Substitutions in a minibinder against an ArsR/SmtB family transcription factor

The target was an ArsR/SmtB family transcription factor from Corynebacterium diphtheriae.

Target sequence: MSICNDGAMSTPEPLQCITIPVAMPSADLVRRQSLVFKALGDPNRLTLMYLVASAYPATICVCDLTAALDLQQPTVSHHLRVLVDTGLLQREKRGNWVHYSLMPGAWEIVRAVQAVQTTQAT

Starting binder sequence: SPKEQEKFNFYEKLLDELAEEGIELNDEDYDELEEIWQEFMEDEDEDLEEAMKKFKEKFDEFVERKKKQ

Modelled complex:
């Protein structure tokens, strides 16, 4: 992304058009990153992210997630597996019970989305 | 409930088997598995073990179709 000063008060000594340096990621990294956004582009998966986040620093049991959503268990399992496979959630088995928590970095994504919503809401 | 936890664990085990075989599922595949689940696993009049057995049979048929793709 390039940032250029178009205004009358631009200083002549700095570079007049500076591209913000963004290293071009590999095609594979871009593909993996697109899967993260596809995972979050589902209202049920986004709701699950917020539910898991609300339990922080504790983990949350899949039973409580299922009870909080009006969804059948295979649907909840599918959504959770997508979130785990994309690196947003961590799954932990405790005996016969399964628990979920946010992976590092996932919270930052949730906060970035909230920041956009706050800016639009006056 | 222990019964709902048992259903979850059963389904998760089947998904783990898919992952071990390197089989990836798309959204349509999950919709199909959900329809099968609704048909067999939400029948309150059927014994849970028998319901899981019927679901497993349909799941295996589904897996064989995916392997042929």
């Amino acid at each position: 992304m390039s940032i250029c000063n178009d205004g009358a008060m631009s200083t002549p000594e700095p570079l007049q058009c500076i591209t913000i340096p963004v290293a071009m990621p590999s095609a594979d990294l871009v593909r993996r990153q697109s899967l993260v956004f596809k995972a979050l582009g589902d209202p049920n998966r986004l709701t699950l992210m917020y539910l898991v986040a609300s339990a922080y620093p504790a983990t949350i049991c899949v039973c409580d997630l299922t009870a909080a959503l009006d969804l059948q268990q295979p649907t909840v399992s599918h959504h959770l597996r997508v979130l785990v496979d994309t690196g947003l959630l961590q799954r932990e088995k405790r005996g016969n019970w399964v628990h979920y928590s946010l992976m590092p970095g996932a919270w930052e994504i949730v906060r970035a989305v909230q920041a956009v919503q706050t800016t639009q809401a006056t | 409930s222990p019964k709902e936890q048992e259903k979850f664990n059963f389904y998760e085990k089947l998904l783990d088997e898919l992952a071990e075989e390197g089989i990836e599922l798309n959204d349509e595949d999950y919709d199909e598995l959900e329809e099968i689940w609704q048909e067999f696993m939400e029948d309150e009049d059927e014994d849970l073990e028998e319901a899981m057995k019927k679901f497993k049979e349909k799941f295996d048929e589904f897996v064989e179709r995916k392997k042929k793709q």

Every structure and effect described here came from computational prediction rather than measurement.

(1) The starting binder served as the first working design. Q5R replaced a helix 1 glutamine that hydrogen-bonded to the backbone of target N96 and lay against target W97. Computed binding was essentially unchanged, and Q5 stayed. The arginine could not be placed reliably, leaving its contacts unknown.

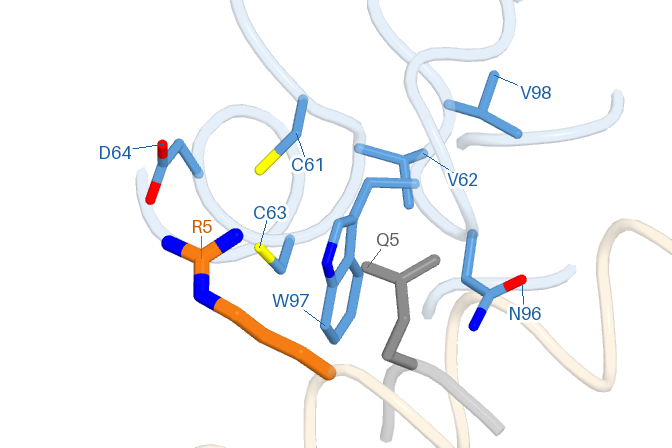
Q5R near target C63, N96 and W97, with the old side chain gray, the new one orange and target residues blue. These views use one predicted model apiece and draw its polar contacts as dashes; a bond that most other predictions lack is treated as absent in the text.

(2) Y11W enlarged a helix 1 aromatic residue resting on target P74 and S77. Computed binding held level, and the substitution was not kept. Tryptophan still met P74 and hydrogen-bonded to S77, while binder E4 and Q5 gained hydrogen bonds. Either ring apparently served about equally well.

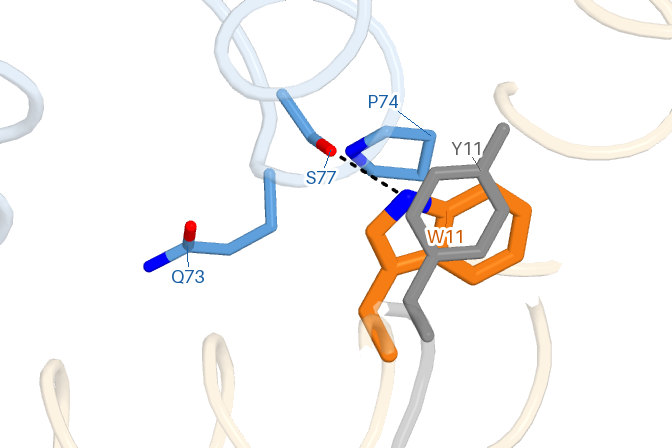
Y11W beside target Q73, P74 and S77.

(3) L15E+D16T changed two helix 1 neighbors of target R81: the leucine packed against it, and the aspartate formed a salt bridge with it. Computed binding went down, and the pair was discarded. No dependable pose emerged. Losing nonpolar packing, the charge pair or both may have been responsible.

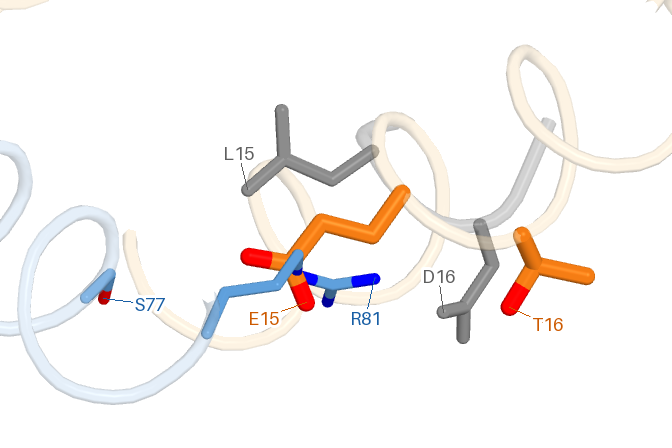
L15E+D16T laid onto the earlier design's pose, with target S77 and R81.

(4) P2S+Q5K altered the start of helix 1, where P2 had no steady partner and Q5 engaged target N96 and W97. Computed binding scarcely moved, so neither was retained. Serine grazed W97, and lysine lay against target C63 and W97, perhaps offsetting the lost hydrogen bond to N96.

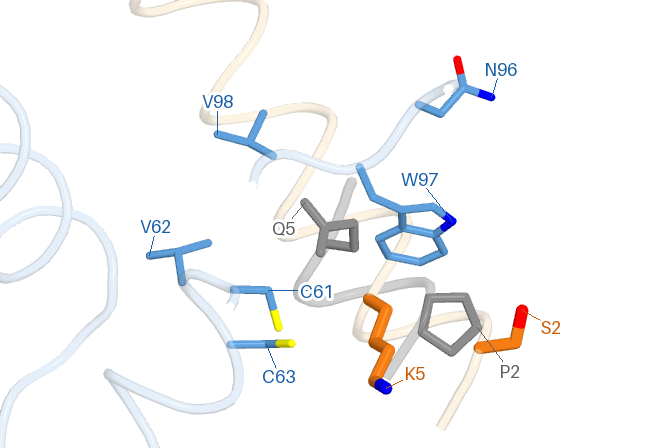
P2S+Q5K near target C63, N96 and W97.

(5) E4D shortened a helix 1 acid that only brushed target Q73. There was no appreciable change in computed binding, and E4 remained. The new pose was uncertain, but the result was consistent with a peripheral position.

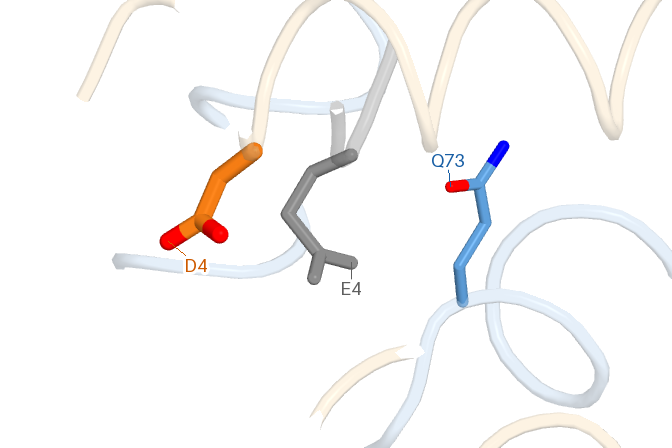
E4D beside target Q73.

(6) D16F+W37F replaced the acid paired with target R81 and a helix 2 tryptophan covering target P74. Computed binding fell, and the design was set aside. Neither phenylalanine could be located with confidence. The missing charge or the smaller ring at binder position 37 could each have contributed.

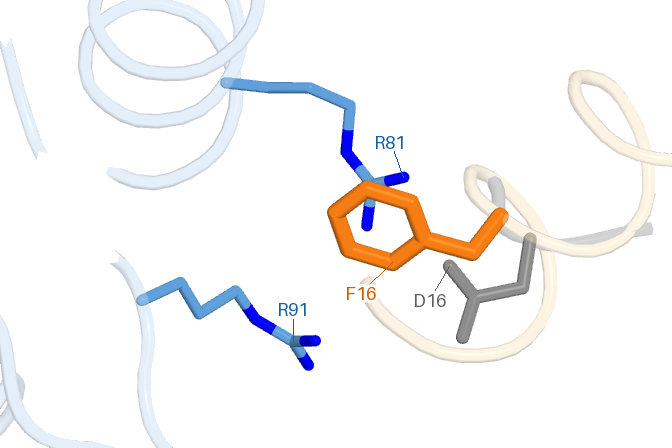
D16F laid onto the earlier design's pose, with target R81 and R91.

(7) Q38E put a charge on a helix 2 residue hydrogen-bonded to target Q72. Computed binding stayed about the same, and Q38 was kept. Glutamate preserved the bond and also packed against Q72, suggesting that this neutral partner accepted either an amide or an acid.

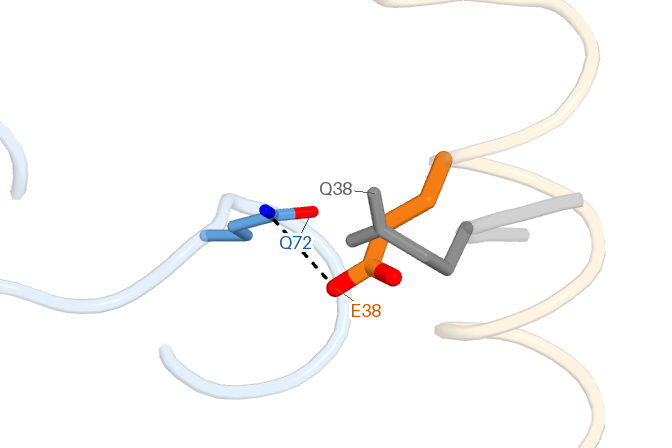
Q38E beside target Q72.

(8) F8I+E12L changed two central helix 1 residues. F8 contacted target V62, Q73 and V98, while E12 hydrogen-bonded to target S77 and formed salt bridges with target R81 and R91. Computed binding declined, and both were dropped. No trustworthy pose was obtained. Removing an acid between two arginines was a plausible cause, although the substitutions were not separated.

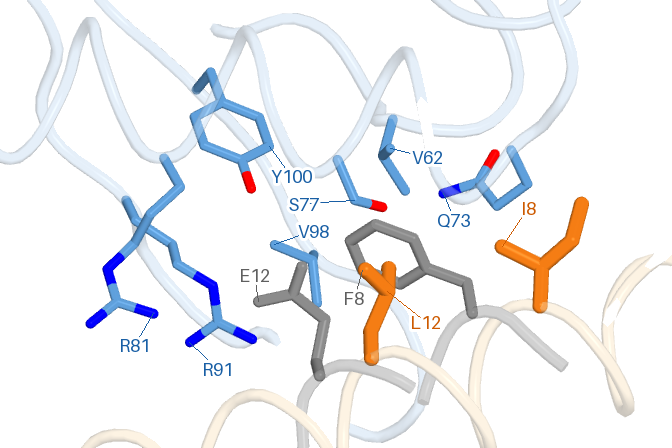
F8I+E12L among target V62, Q73, S77, R81, R91 and V98.

(9) E34D shortened a helix 2 acid that hydrogen-bonded to target T75. Computed binding went up, and this became the working design. Aspartate bonded to both the side chain and backbone of T75 and packed against target Q72, so the shorter reach probably suited this spot. Elsewhere, new contacts included binder L33 with target P74, while binder E12 lost its salt bridge to target R91.

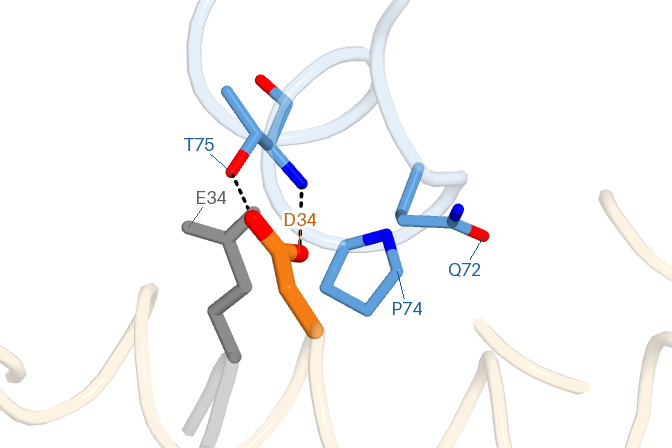
E34D with target Q72, P74 and T75.

(10) F8A+A19D removed the ring lying on target V62, Q73 and V98 and added an acid at a helix 1 position with no steady contact. Computed binding rose, and both were carried forward. The A8 backbone hydrogen-bonded to Q73, D19 formed a salt bridge with target R81, and binder E12 reached V62 and Q73, although binder P2 and Q5 lost contacts. The freed space, the added charge or both may have helped.

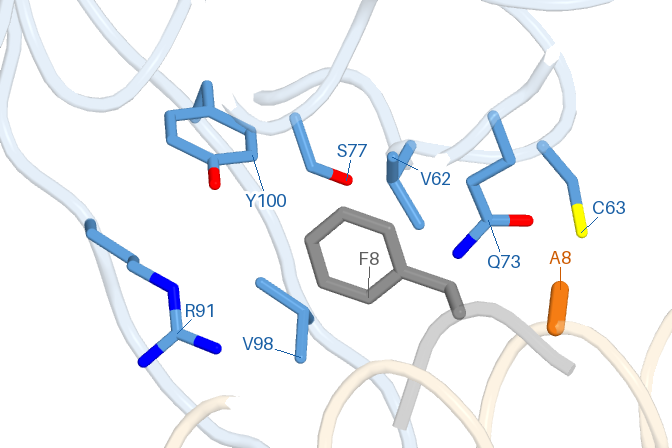
F8A near target V62, C63, Q73 and V98.

(11) A8Y returned a ring to the binder position whose backbone bonded to target Q73. This lowered computed binding, and alanine stayed. Tyrosine kept that bond and added packing against target C63, T66 and Q73. These contacts did not explain the decline, though bulk here may have hindered the seating of helix 1.

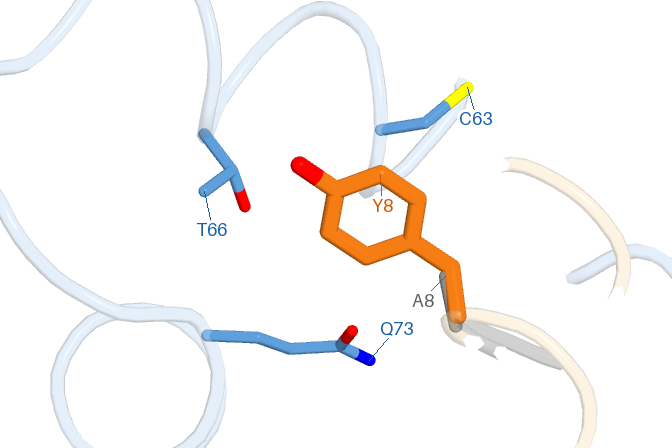
A8Y with target C63, T66 and Q73.

(12) D16E lengthened an acid that by then formed salt bridges with target R91 and K93. Computed binding went down, so aspartate was retained. Both bridges survived, but binder E12 lost its contact with target V98 and its bridge to R91, which had re-formed in the working design. The longer side chain may have disturbed the sharing of R91 between the two acids.

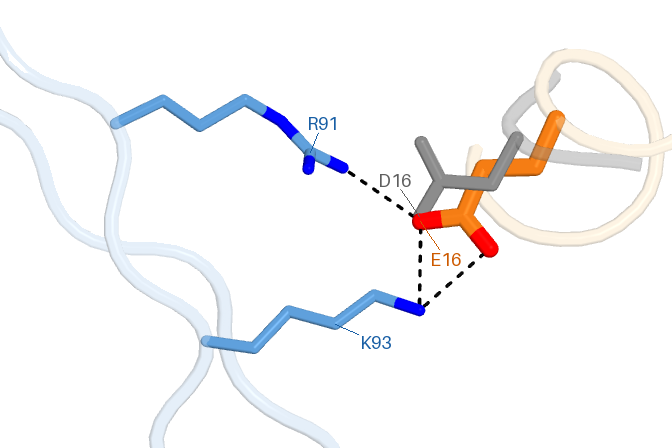
D16E with target R91 and K93.

(13) D27S replaced a helix 2 acid in marginal contact with target H78. Computed binding was little affected, and D27 remained. Serine found no steady partner, suggesting that the original contact had contributed little.

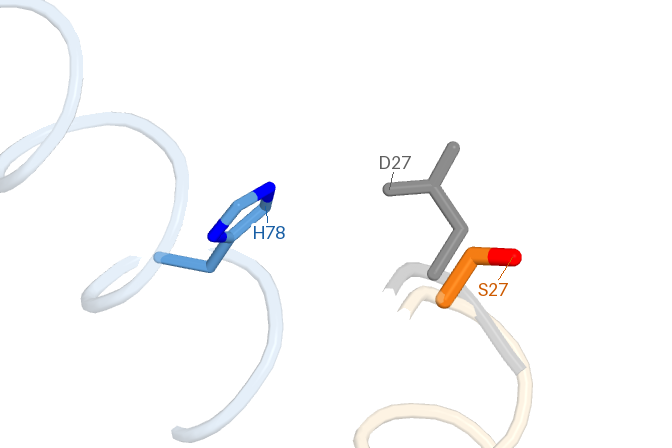
D27S near target H78.

(14) Y11Q exchanged the ring lying against target Q73 and P74 for a polar amide. Computed binding dropped, and the substitution was not adopted. Glutamine kept only the P74 contact, and binder E12 lost its packing against target V98. The amide was probably a poorer cover for the nonpolar proline ring.

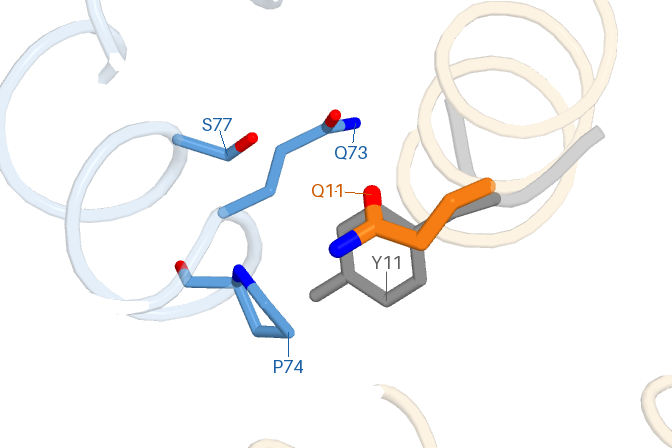
Y11Q beside target Q73, P74 and S77.

(15) Y11Q+D27T changed the same tyrosine on target Q73 and P74, along with the aspartate grazing target H78. Computed binding fell sharply, and the working design stood. Q11 only skimmed its partners, T27 had no steady contact, and binder N9 and E12 lost interactions with target N96, R91 and V98. Threonine apparently deepened the loss seen with Y11Q alone, for unclear reasons, since serine had been tolerated there.

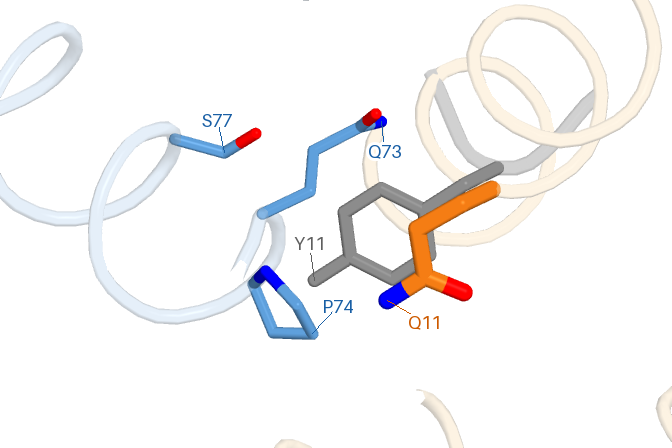
Y11Q in the double substitution, with target Q73, P74 and S77.

(16) Y11M placed a flexible, nonpolar side chain where tyrosine met target Q73 and P74. Computed binding increased, and M11 entered the working design. Methionine kept both contacts. Binder A8 and E12 gave up hydrogen bonds to Q73, but A8 reached target V62, E12 bonded to target Y100, and binder N9 met target W97. Methionine may have supplied the hydrophobic cover that glutamine lacked while fitting more easily than either ring.

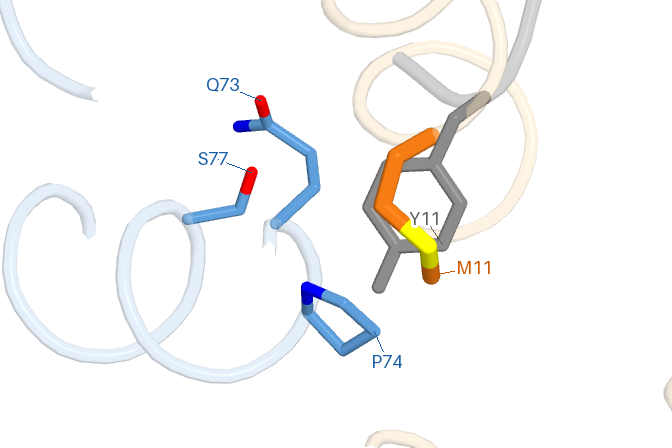
Y11M beside target Q73, P74 and S77.

(17) L15M replaced a branched helix 1 residue nestled against target S77 and R81. Computed binding went up, and the substitution was kept. Methionine retained both partners, and binder E12 gained a backbone hydrogen bond with target R91. Binder D16 lost a salt bridge to R81, and binder Q38 its packing against target Q72. An unbranched chain may have fitted better, but the contacts gave no clear explanation.

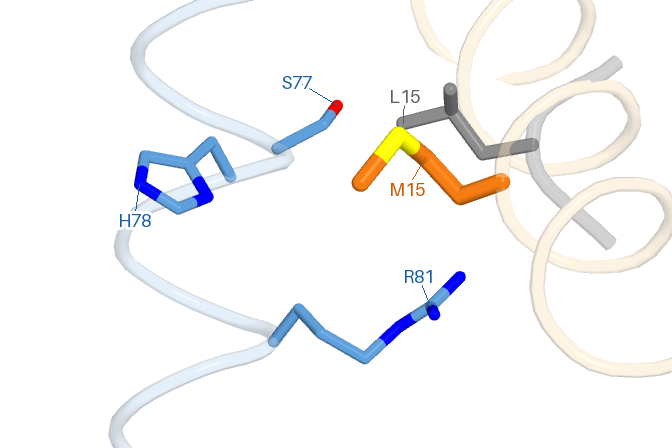
L15M with target S77, H78 and R81.

(18) Q5E+A8R introduced charges where Q5 touched target C63 and W97 and A8 touched target V62 and C63. A large fall in computed binding followed, and neither was kept. E5 hydrogen-bonded to W97, and R8 engaged target Q73 and W97, but binder E12 lost its hydrogen bonds with target R91 and Y100 and its contact with target V98. Crowding at binder position 8 would agree with A8Y, although Q5E could not be excluded.

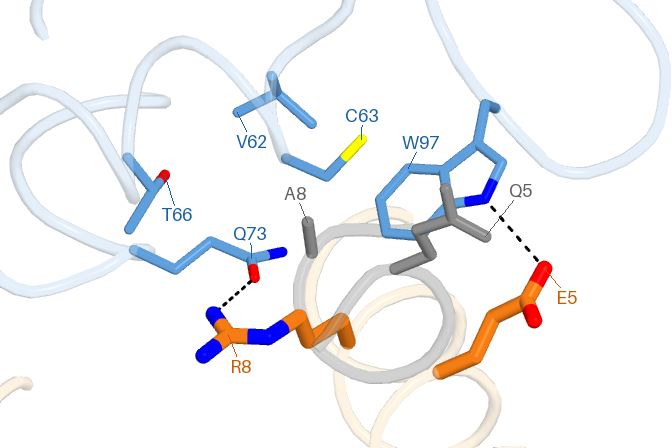
Q5E+A8R among target V62, C63, Q73 and W97.

The best design overall was design 17, which carried F8A+Y11M+L15M+A19D+E34D. Its computed binding was far above that of the starting binder, and its interface was predicted with confidence.

Final binder sequence: SPKEQEKANFMEKLMDELDEEGIELNDEDYDELDEIWQEFMEDEDEDLEEAMKKFKEKFDEFVERKKKQ

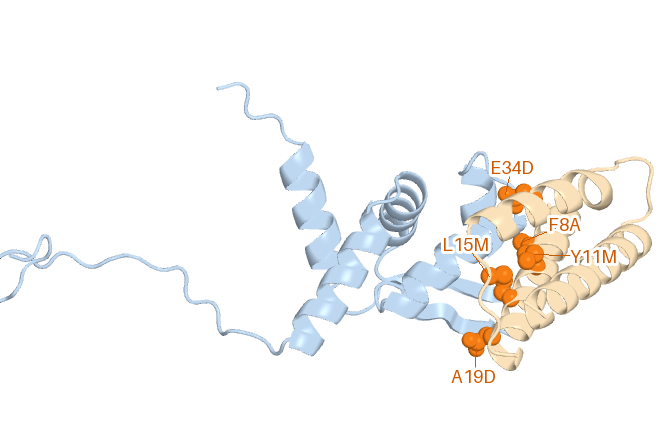
The whole final complex, with the target pale blue, the binder pale orange and side chains that differ from the start as orange spheres.

On binder helix 1, the predictions favored acids facing the target's basic patch. Binder E12 linked target S77, R91 and Y100, while binder position 16 paired with target R91 and K93 and did better as aspartate than glutamate. Flexible, nonpolar methionines were favored at binder position 11, against target Q73 and P74, and at 15, against target S77 and R81. Alanine suited binder position 8 beside target V62 and C63, although it arrived together with D19, whose salt bridge was absent from the final interface. Binder N9 held the backbone of target N96.

On helix 2, the predictions favored a short acid at binder position 34 to bond with target T75, while binder Y30, L33 and W37 surrounded target P74. Binder positions 2, 4, 5, 27 and 38 each tolerated some change without gain. The predictions argued against a bulky side chain at position 8 of the improved binder, a polar amide at 11, and combinations that removed the acid at 12 or 16.